The target is a J domain-containing protein from Nitrospina.

Target sequence: MFDKLFDWMKKNEPSKEAPPETAELTPEAKQALIKNWYATLGVPEGSDLGTCRRAWKQLLAKYHKDLISEDDDAQQEASRMTQRINEAYRGLQDELF

Starting nanobody, numbered sequentially along the chain: EVQLQESGGGLVQAGGSLRLSCAASGSISSYRIAGWYRQAPGKQREVVAVITSGGITNYVDSVKGRFTISRDNAKNTVYLQMNSLKPEDTAVYYCNVRAGLSGADQEWGKGTLVTVSS

Backbone model:
């Protein structure tokens, strides 16, 4: 067992060779990311772009006051959430619409 | 453009842990998706874990609960914490960044070998 594996490892040591031949995101991984984008905006999967945009703007307004907070934990959380909702909206817009 | 360099691979016994790092030569914040892929002997390369710039993650079922992907955009680094390693995890692990869900505008690392002995 180790002899065959060890031989494979020698042939496949990290190298300067070209990228692996078939490395794509699976349909399952793509769909999971898309579902997470909808869930991040708090809208049903498959919602139209207008619905997504309205949810996005509501979430931005929700976190606005925490972004300017003197509480470091609240500010960091709001910054993280703002980045996440922006990515969700831009991801849906760019990839599906 | 951006060049990726993996580190942290090696030989470990089953049940052990390794932490892989992927250092980028420049900013990776414009790449919406970063990920780790692996290719085992005689098998097609598979996605292991991905993370978006906003922190959304996805894992292949076989590693859920054992592996954790993270990214530090300020350090231009992507990590894979691998716990409870199994012989089936033996593979060359590749770092990847990509602009979107398609394969366009992606960059690959050169790979790092992880060997898990029983």
């Amino acid at each position: 067992m180790f002899d065959k594996l060890f031989d494979w490892m020698k042939k496949n040591e990290p190298s300067k060779e070209a990228p692996p031949e078939t490395a794509e995101l699976t349909p399952e991984a793509k769909q999971a990311l898309i579902k997470n984008w909808y869930a991040t905006l708090g809208v049903p999967e498959g919602s139209d772009l207008g619905t997504c945009r309205r949810a996005w703007k509501q979430l931005l307004a929700k976190y606005h006051k925490d972004l300017i907070s003197e509480d470091d934990d609240a500010q960091q959380e709001a910054s993280r959430m703002t980045q996440r909702i922006n990515e969700a909206y831009r991801g849906l817009q760019d990839e599906l619409f | 453009e951006v060049q990726l360099q993996e580190s942290g691979g090696g030989l470990v016994q089953a049940g052990g842990s390794l932490r892989l790092s992927c250092a980028a030569s420049g900013s990776i914040s414009s790449y919406r998706i970063a990920g780790w892929y692996r290719q085992a002997p005689g098998k097609q390369r598979e996605v292991v874990a991905v993370i978006t710039s906003g922190g959304i993650t996805n894992y292949v079922d076989s590693v859920k609960g054992r592996f954790t992907i993270s990214r530090d955009n300020a350090k231009n680094t992507v990590y894979l914490q691998m716990n409870s390693l199994k012989p089936e995890d033996t593979a060359v692990y590749y770092c990847n960044v990509r602009a979107g869900l398609s394969g366009a505008d992606q960059e690959w690392g050169k790979g790092t070998l992880v060997t898990v002995s029983s």

All structures and effects on binding described here are computed by a model, not measured.

## Mutant 1: N58Y

What does N58Y, in the binder's CDR2, do to the starting design?

Result: The predicted effect is large and positive, making this mutant the current lead. N58 touches only target A32, whereas Y58 lies against E28, A29 and A32, suggesting that the broad ring covers this helix better. Elsewhere, binder R32 and T52 gain packing, while S53 loses a hydrogen bond to target E87.

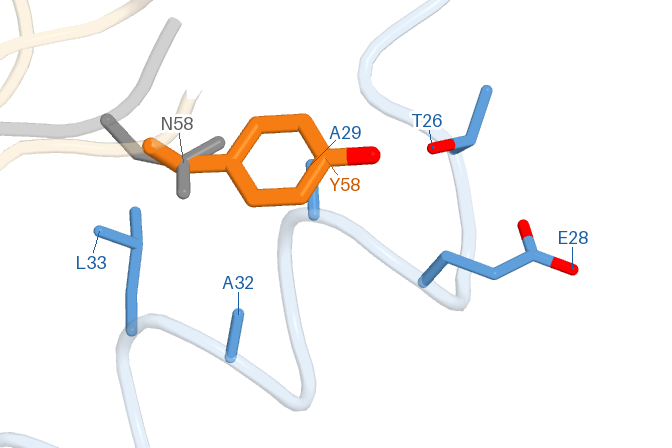
N58Y, with the old side chain in gray, the new one in orange, and target residues including E28, A29 and A32 in blue. In every panel, a dashed line is a polar contact in that particular model; some don't hold up in repeat predictions, and the text doesn't count them.

## Mutant 2: I56V

Does trimming a CDR2 side chain with I56V matter?

Result: The model sees essentially no change, so the current lead keeps I56. Valine still touches target N36 but no longer reaches W37, and binder R32 loses contact with target G91. Those lost contacts appear dispensable.

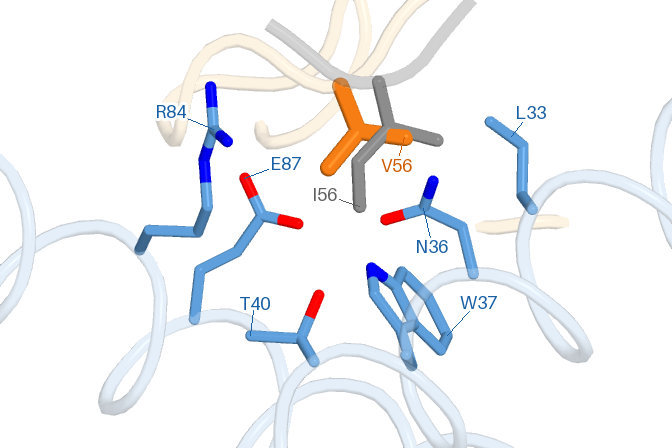
I56V near target L33, N36 and W37.

## Mutant 3: Y58S

What happens when Y58S replaces the CDR2 ring with a small polar group?

Result: This mutant is far less likely to bind, by the model, and is dropped. It has no reliable placement on the target, so its contacts are unknown. Serine is probably too short to replace tyrosine against target E28, A29 and A32.

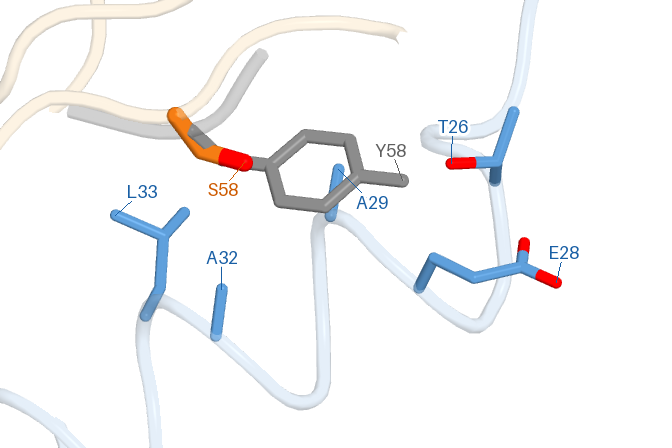
Y58S beside target E28, A29 and A32.

## Mutant 4: G54Y

How does CDR2 respond to the added bulk of G54Y?

Result: The predicted effect is neutral, and the mutation is not kept. Y54 preserves glycine's backbone hydrogen bond to target E87 and adds packing against Q83 and E87. There seems to be room for a ring, but little benefit from it.

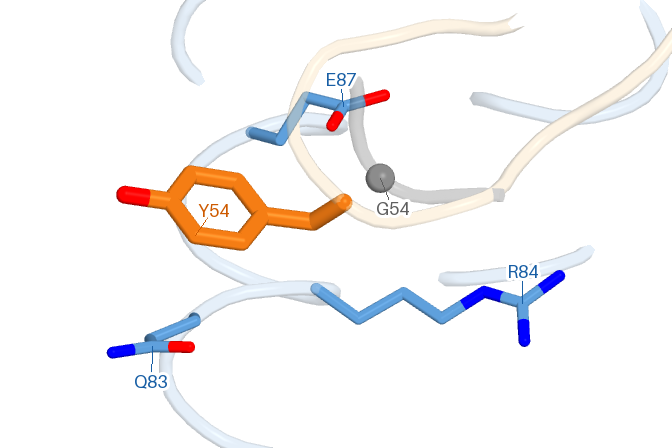
G54Y with target Q83, R84 and E87.

## Mutant 5: Y58A and L101R

What comes of pairing Y58A in CDR2 with L101R in CDR3?

Result: The pair has a strongly negative predicted effect and is discarded. The model cannot settle on a bound arrangement. Alanine removes the ring lying on target E28, A29 and A32, while arginine puts a charge where leucine meets target K30, I34, W37 and E95. Either mutation, or both, could be responsible.

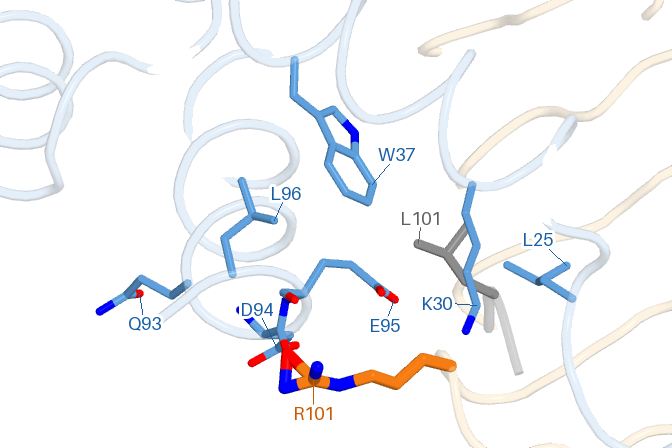
L101R near target K30, W37 and E95.

## Mutant 6: G54S

What does a small hydroxyl-bearing side chain do in CDR2, through G54S?

Result: By the model, binding becomes more likely, and this mutant is now the current lead. S54 keeps the backbone hydrogen bond to target E87, adds another to R84, and packs against Q83, R84 and E87. Its hydroxyl also bonds to E87, as does that of binder S53. The gain plausibly comes from surrounding this carboxylate with short hydrogen-bond donors, despite binder I56 losing touch with target W37.

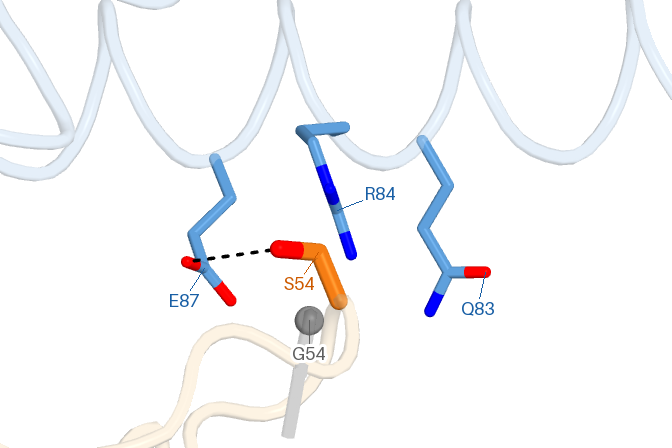
G54S beside target Q83, R84 and E87.

## Mutant 7: I56R

How does the design fare when I56R adds a positive charge to CDR2?

Result: The predicted effect is sharply negative, so I56 stays. Isoleucine rests against target N36 and R84. Arginine forms hydrogen bonds to target N36 and T40 but brings its charge close to R84, and repulsion probably outweighs the new bonds.

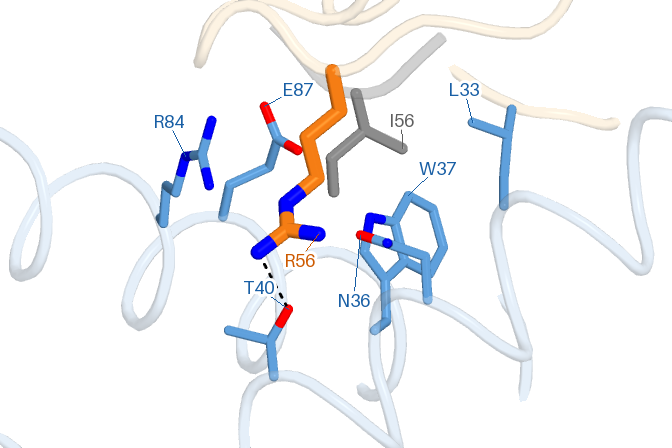
I56R among target N36, T40 and R84.

## Mutant 8: I56S

What about an uncharged polar residue at the same position, with I56S?

Result: The model rates this mutant less likely to bind, and it is set aside. Serine trades packing against target N36 and R84 for a hydrogen bond to N36. Nearby, binder S54 loses its Q83 contact and its backbone bond to R84. Nonpolar surface seems more useful at position 56 than this hydrogen bond.

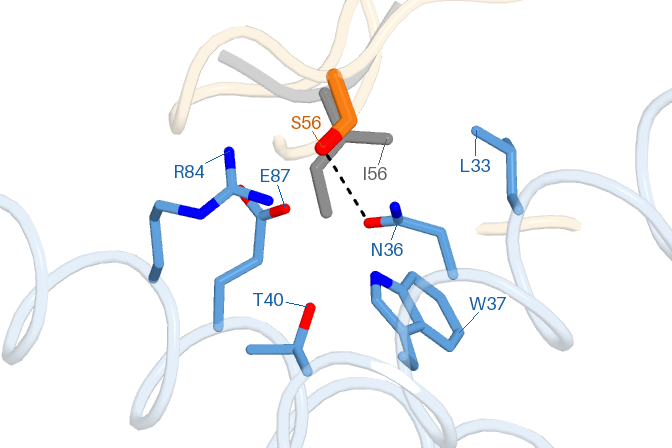
I56S near target N36, W37 and R84.

## Mutant 9: R32G and L101V

What follows from shrinking two side chains, with R32G in CDR1 and L101V in CDR3?

Result: Binding is predicted to be much less likely, and neither mutation is kept. Glycine gives up arginine's salt bridges to target D94 and E95 and its packing against W37, E87 and G91. V101 retains target K30 and W37 and gains L25, but loses I34 and E95. A salt bridge from binder R98 to target E24 also disappears. The cost cannot be assigned to either mutation alone.

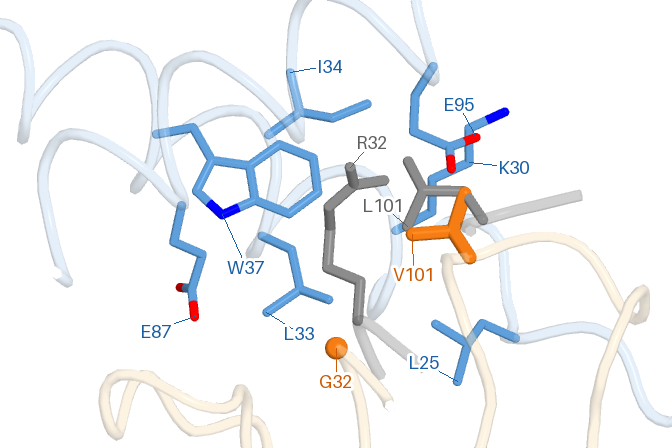
R32G and L101V with target K30, I34, W37 and E95.

## Mutant 10: Y58D

How does an acidic side chain, introduced by Y58D, affect CDR2?

Result: A large negative effect is predicted, leaving the current lead unchanged. No dependable complex emerges. Loss of the ring may be enough to explain this, as with Y58S, though repulsion from target E28 could contribute.

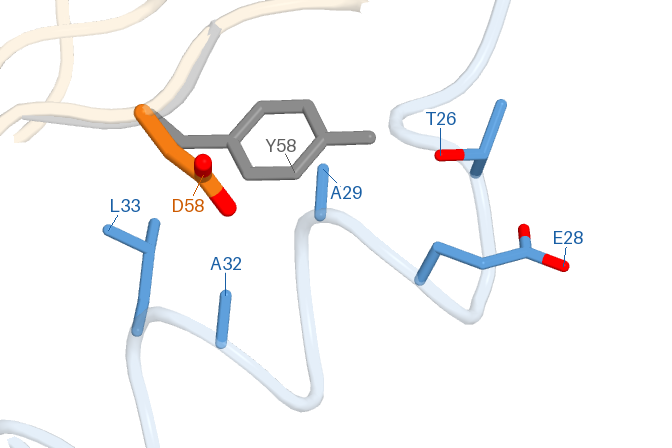
Y58D overlaid on the earlier design's pose, beside target E28, A29 and A32.

## Mutant 11: I56Y and G100S

What do I56Y in CDR2 and G100S in CDR3 do together?

Result: Their predicted effect is positive, and both enter the current lead. Y56 lies against target L33 and N36, where isoleucine meets N36 and R84. Binder position 100 only grazes target E95, before and after. The ring may suit the nonpolar L33, or serine may stiffen CDR3, but the paired change does not separate these possibilities.

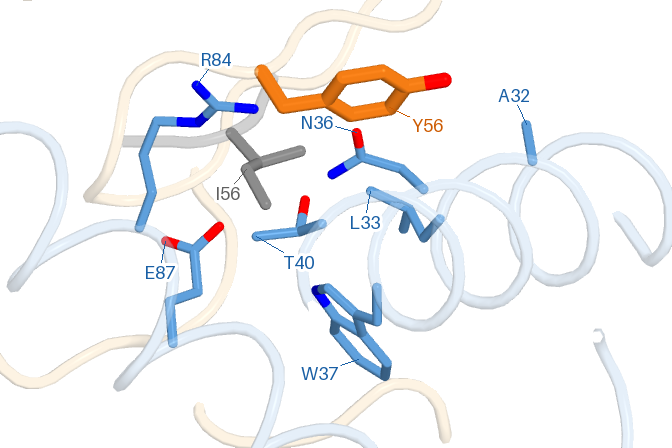
I56Y near target L33, N36 and R84.

## Mutant 12: R32L

Does exchanging charge for a nonpolar side chain, with R32L in CDR1, make a difference?

Result: Predicted binding stays about level, and R32 is retained. Leucine loses the salt bridges to target D94 and E95 but keeps W37 and adds packing against E87 and R90. The backbones of binder S30 and A99 also gain hydrogen bonds to target R90. These new contacts may offset the lost charge pairing.

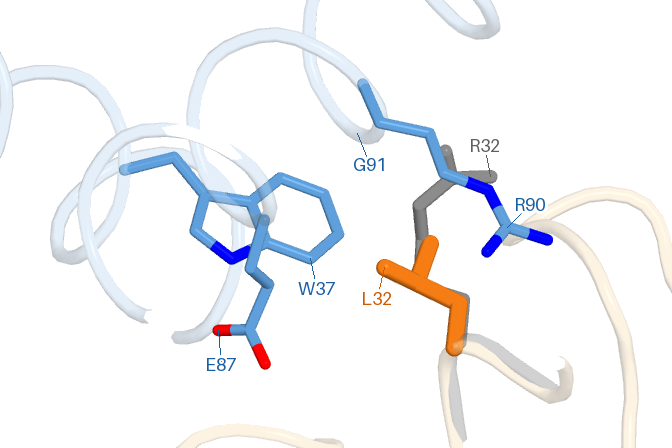
R32L with target W37, E87 and R90, the old binder overlaid on the new pose.

## Mutant 13: L101F and S102Y

What happens when L101F and S102Y put two aromatic rings in CDR3?

Result: The prediction hardly moves, so the current lead stands. F101 keeps leucine's contacts and also reaches target L25 and L33. Whereas S102 only brushes target E95, Y102 packs against K30 and hydrogen-bonds to it. The contacts do not explain why these additions bring no gain.

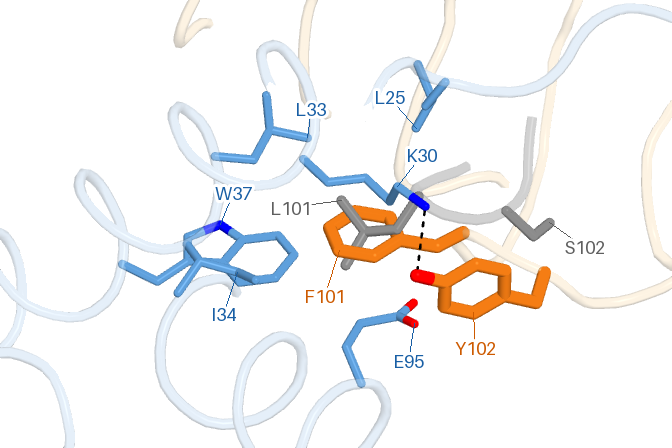
L101F and S102Y among target L25, K30, L33 and W37.

## Mutant 14: Y56S

What does Y56S do in CDR2, with S100 still in place?

Result: The effect is negative in the model, and Y56 stays. Packing against target L33 and N36 gives way to a hydrogen bond with N36. This echoes I56S and again suggests that the site prefers a side chain with nonpolar surface.

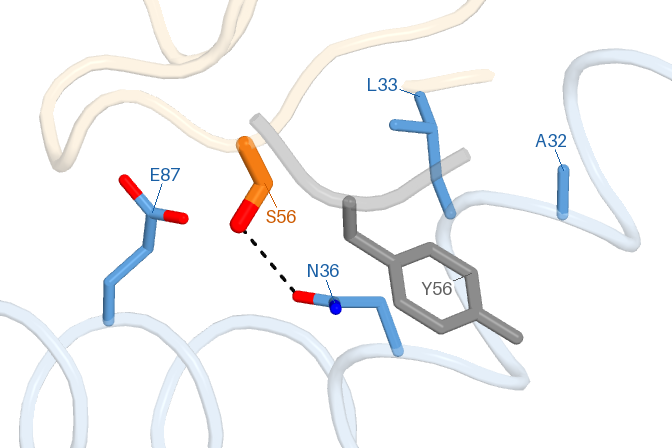
Y56S beside target A32, L33 and N36.

## Mutant 15: L101A and S102G

How does paring down CDR3 with L101A and S102G turn out?

Result: This mutant is less likely to bind, according to the model, and is not adopted. A101 gains packing and a backbone hydrogen bond with target L25 but no longer reaches I34 or W37, while G102 makes only glancing contacts. Binder R32 also loses target W37 and its salt bridge to E95. Uncovering the patch around W37 is a plausible cause, though a more flexible loop could also matter.

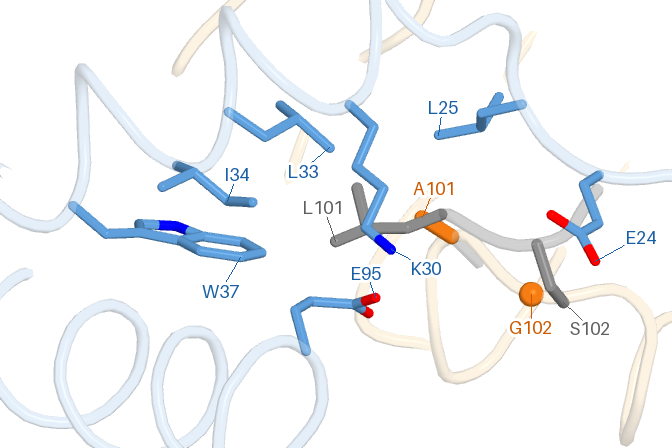
L101A and S102G near target L25, K30, I34 and W37.

## Mutant 16: S54R

What is the effect of S54R, which places a long, basic side chain in CDR2?

Result: The predicted effect is strongly negative, and S54 remains. Arginine still touches target Q83 and E87 but loses the R84 contact and serine's side-chain hydrogen bond to E87, without forming a salt bridge. Binder S53 also loses its backbone bond to target Q83. Since tyrosine is tolerated in place of glycine here, bulk alone is an unlikely explanation, and positive charge near target R84 may add to the cost.

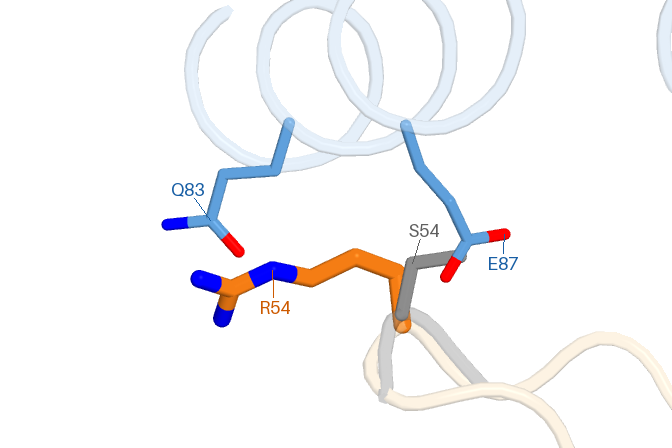
S54R with target Q83 and E87, the old binder overlaid on the new pose.

## The final design

The best design overall is mutant 11, which carries G54S, I56Y, N58Y and G100S. By the model, it is far more likely to bind than the starting nanobody, and its interface is predicted with confidence.

Final sequence: EVQLQESGGGLVQAGGSLRLSCAASGSISSYRIAGWYRQAPGKQREVVAVITSSGYTYYVDSVKGRFTISRDNAKNTVYLQMNSLKPEDTAVYYCNVRASLSGADQEWGKGTLVTVSS

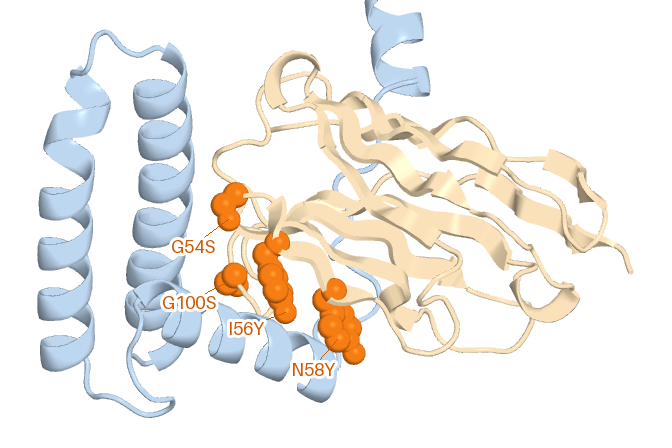
The whole final complex, with the target in pale blue, the binder in pale orange and the side chains that differ from the start as orange spheres.

## What does this target want from a binder?

The predictions favor a CDR2 that combines packing with short hydrogen-bond donors. The clearest preference is for tyrosine at binder position 58, against target E28, A29 and A32. Position 56 suits a nonpolar or aromatic side chain beside target N36: isoleucine and valine perform alike, and tyrosine, which also reaches L33, does better when paired with G100S. Serine is favored at position 54, where it joins binder T52 and S53 in bonding to target E87.

Outside CDR2, the predictions favor keeping target W37 and its neighbors covered. Binder position 32 can do this with arginine, which also pairs with target D94 and E95, or with leucine. Position 101 appears to suit leucine or phenylalanine, both large enough to reach target I34 and W37, although every mutation there comes with a second one.

The model disfavors serine or aspartate at binder position 58, serine at 56, and arginine at 54 or 56, near target R84. It also disfavors shrinking position 101 together with 32 or 102. Extra contacts alone, as with G54Y or the aromatic CDR3 pair, do not guarantee better predicted binding.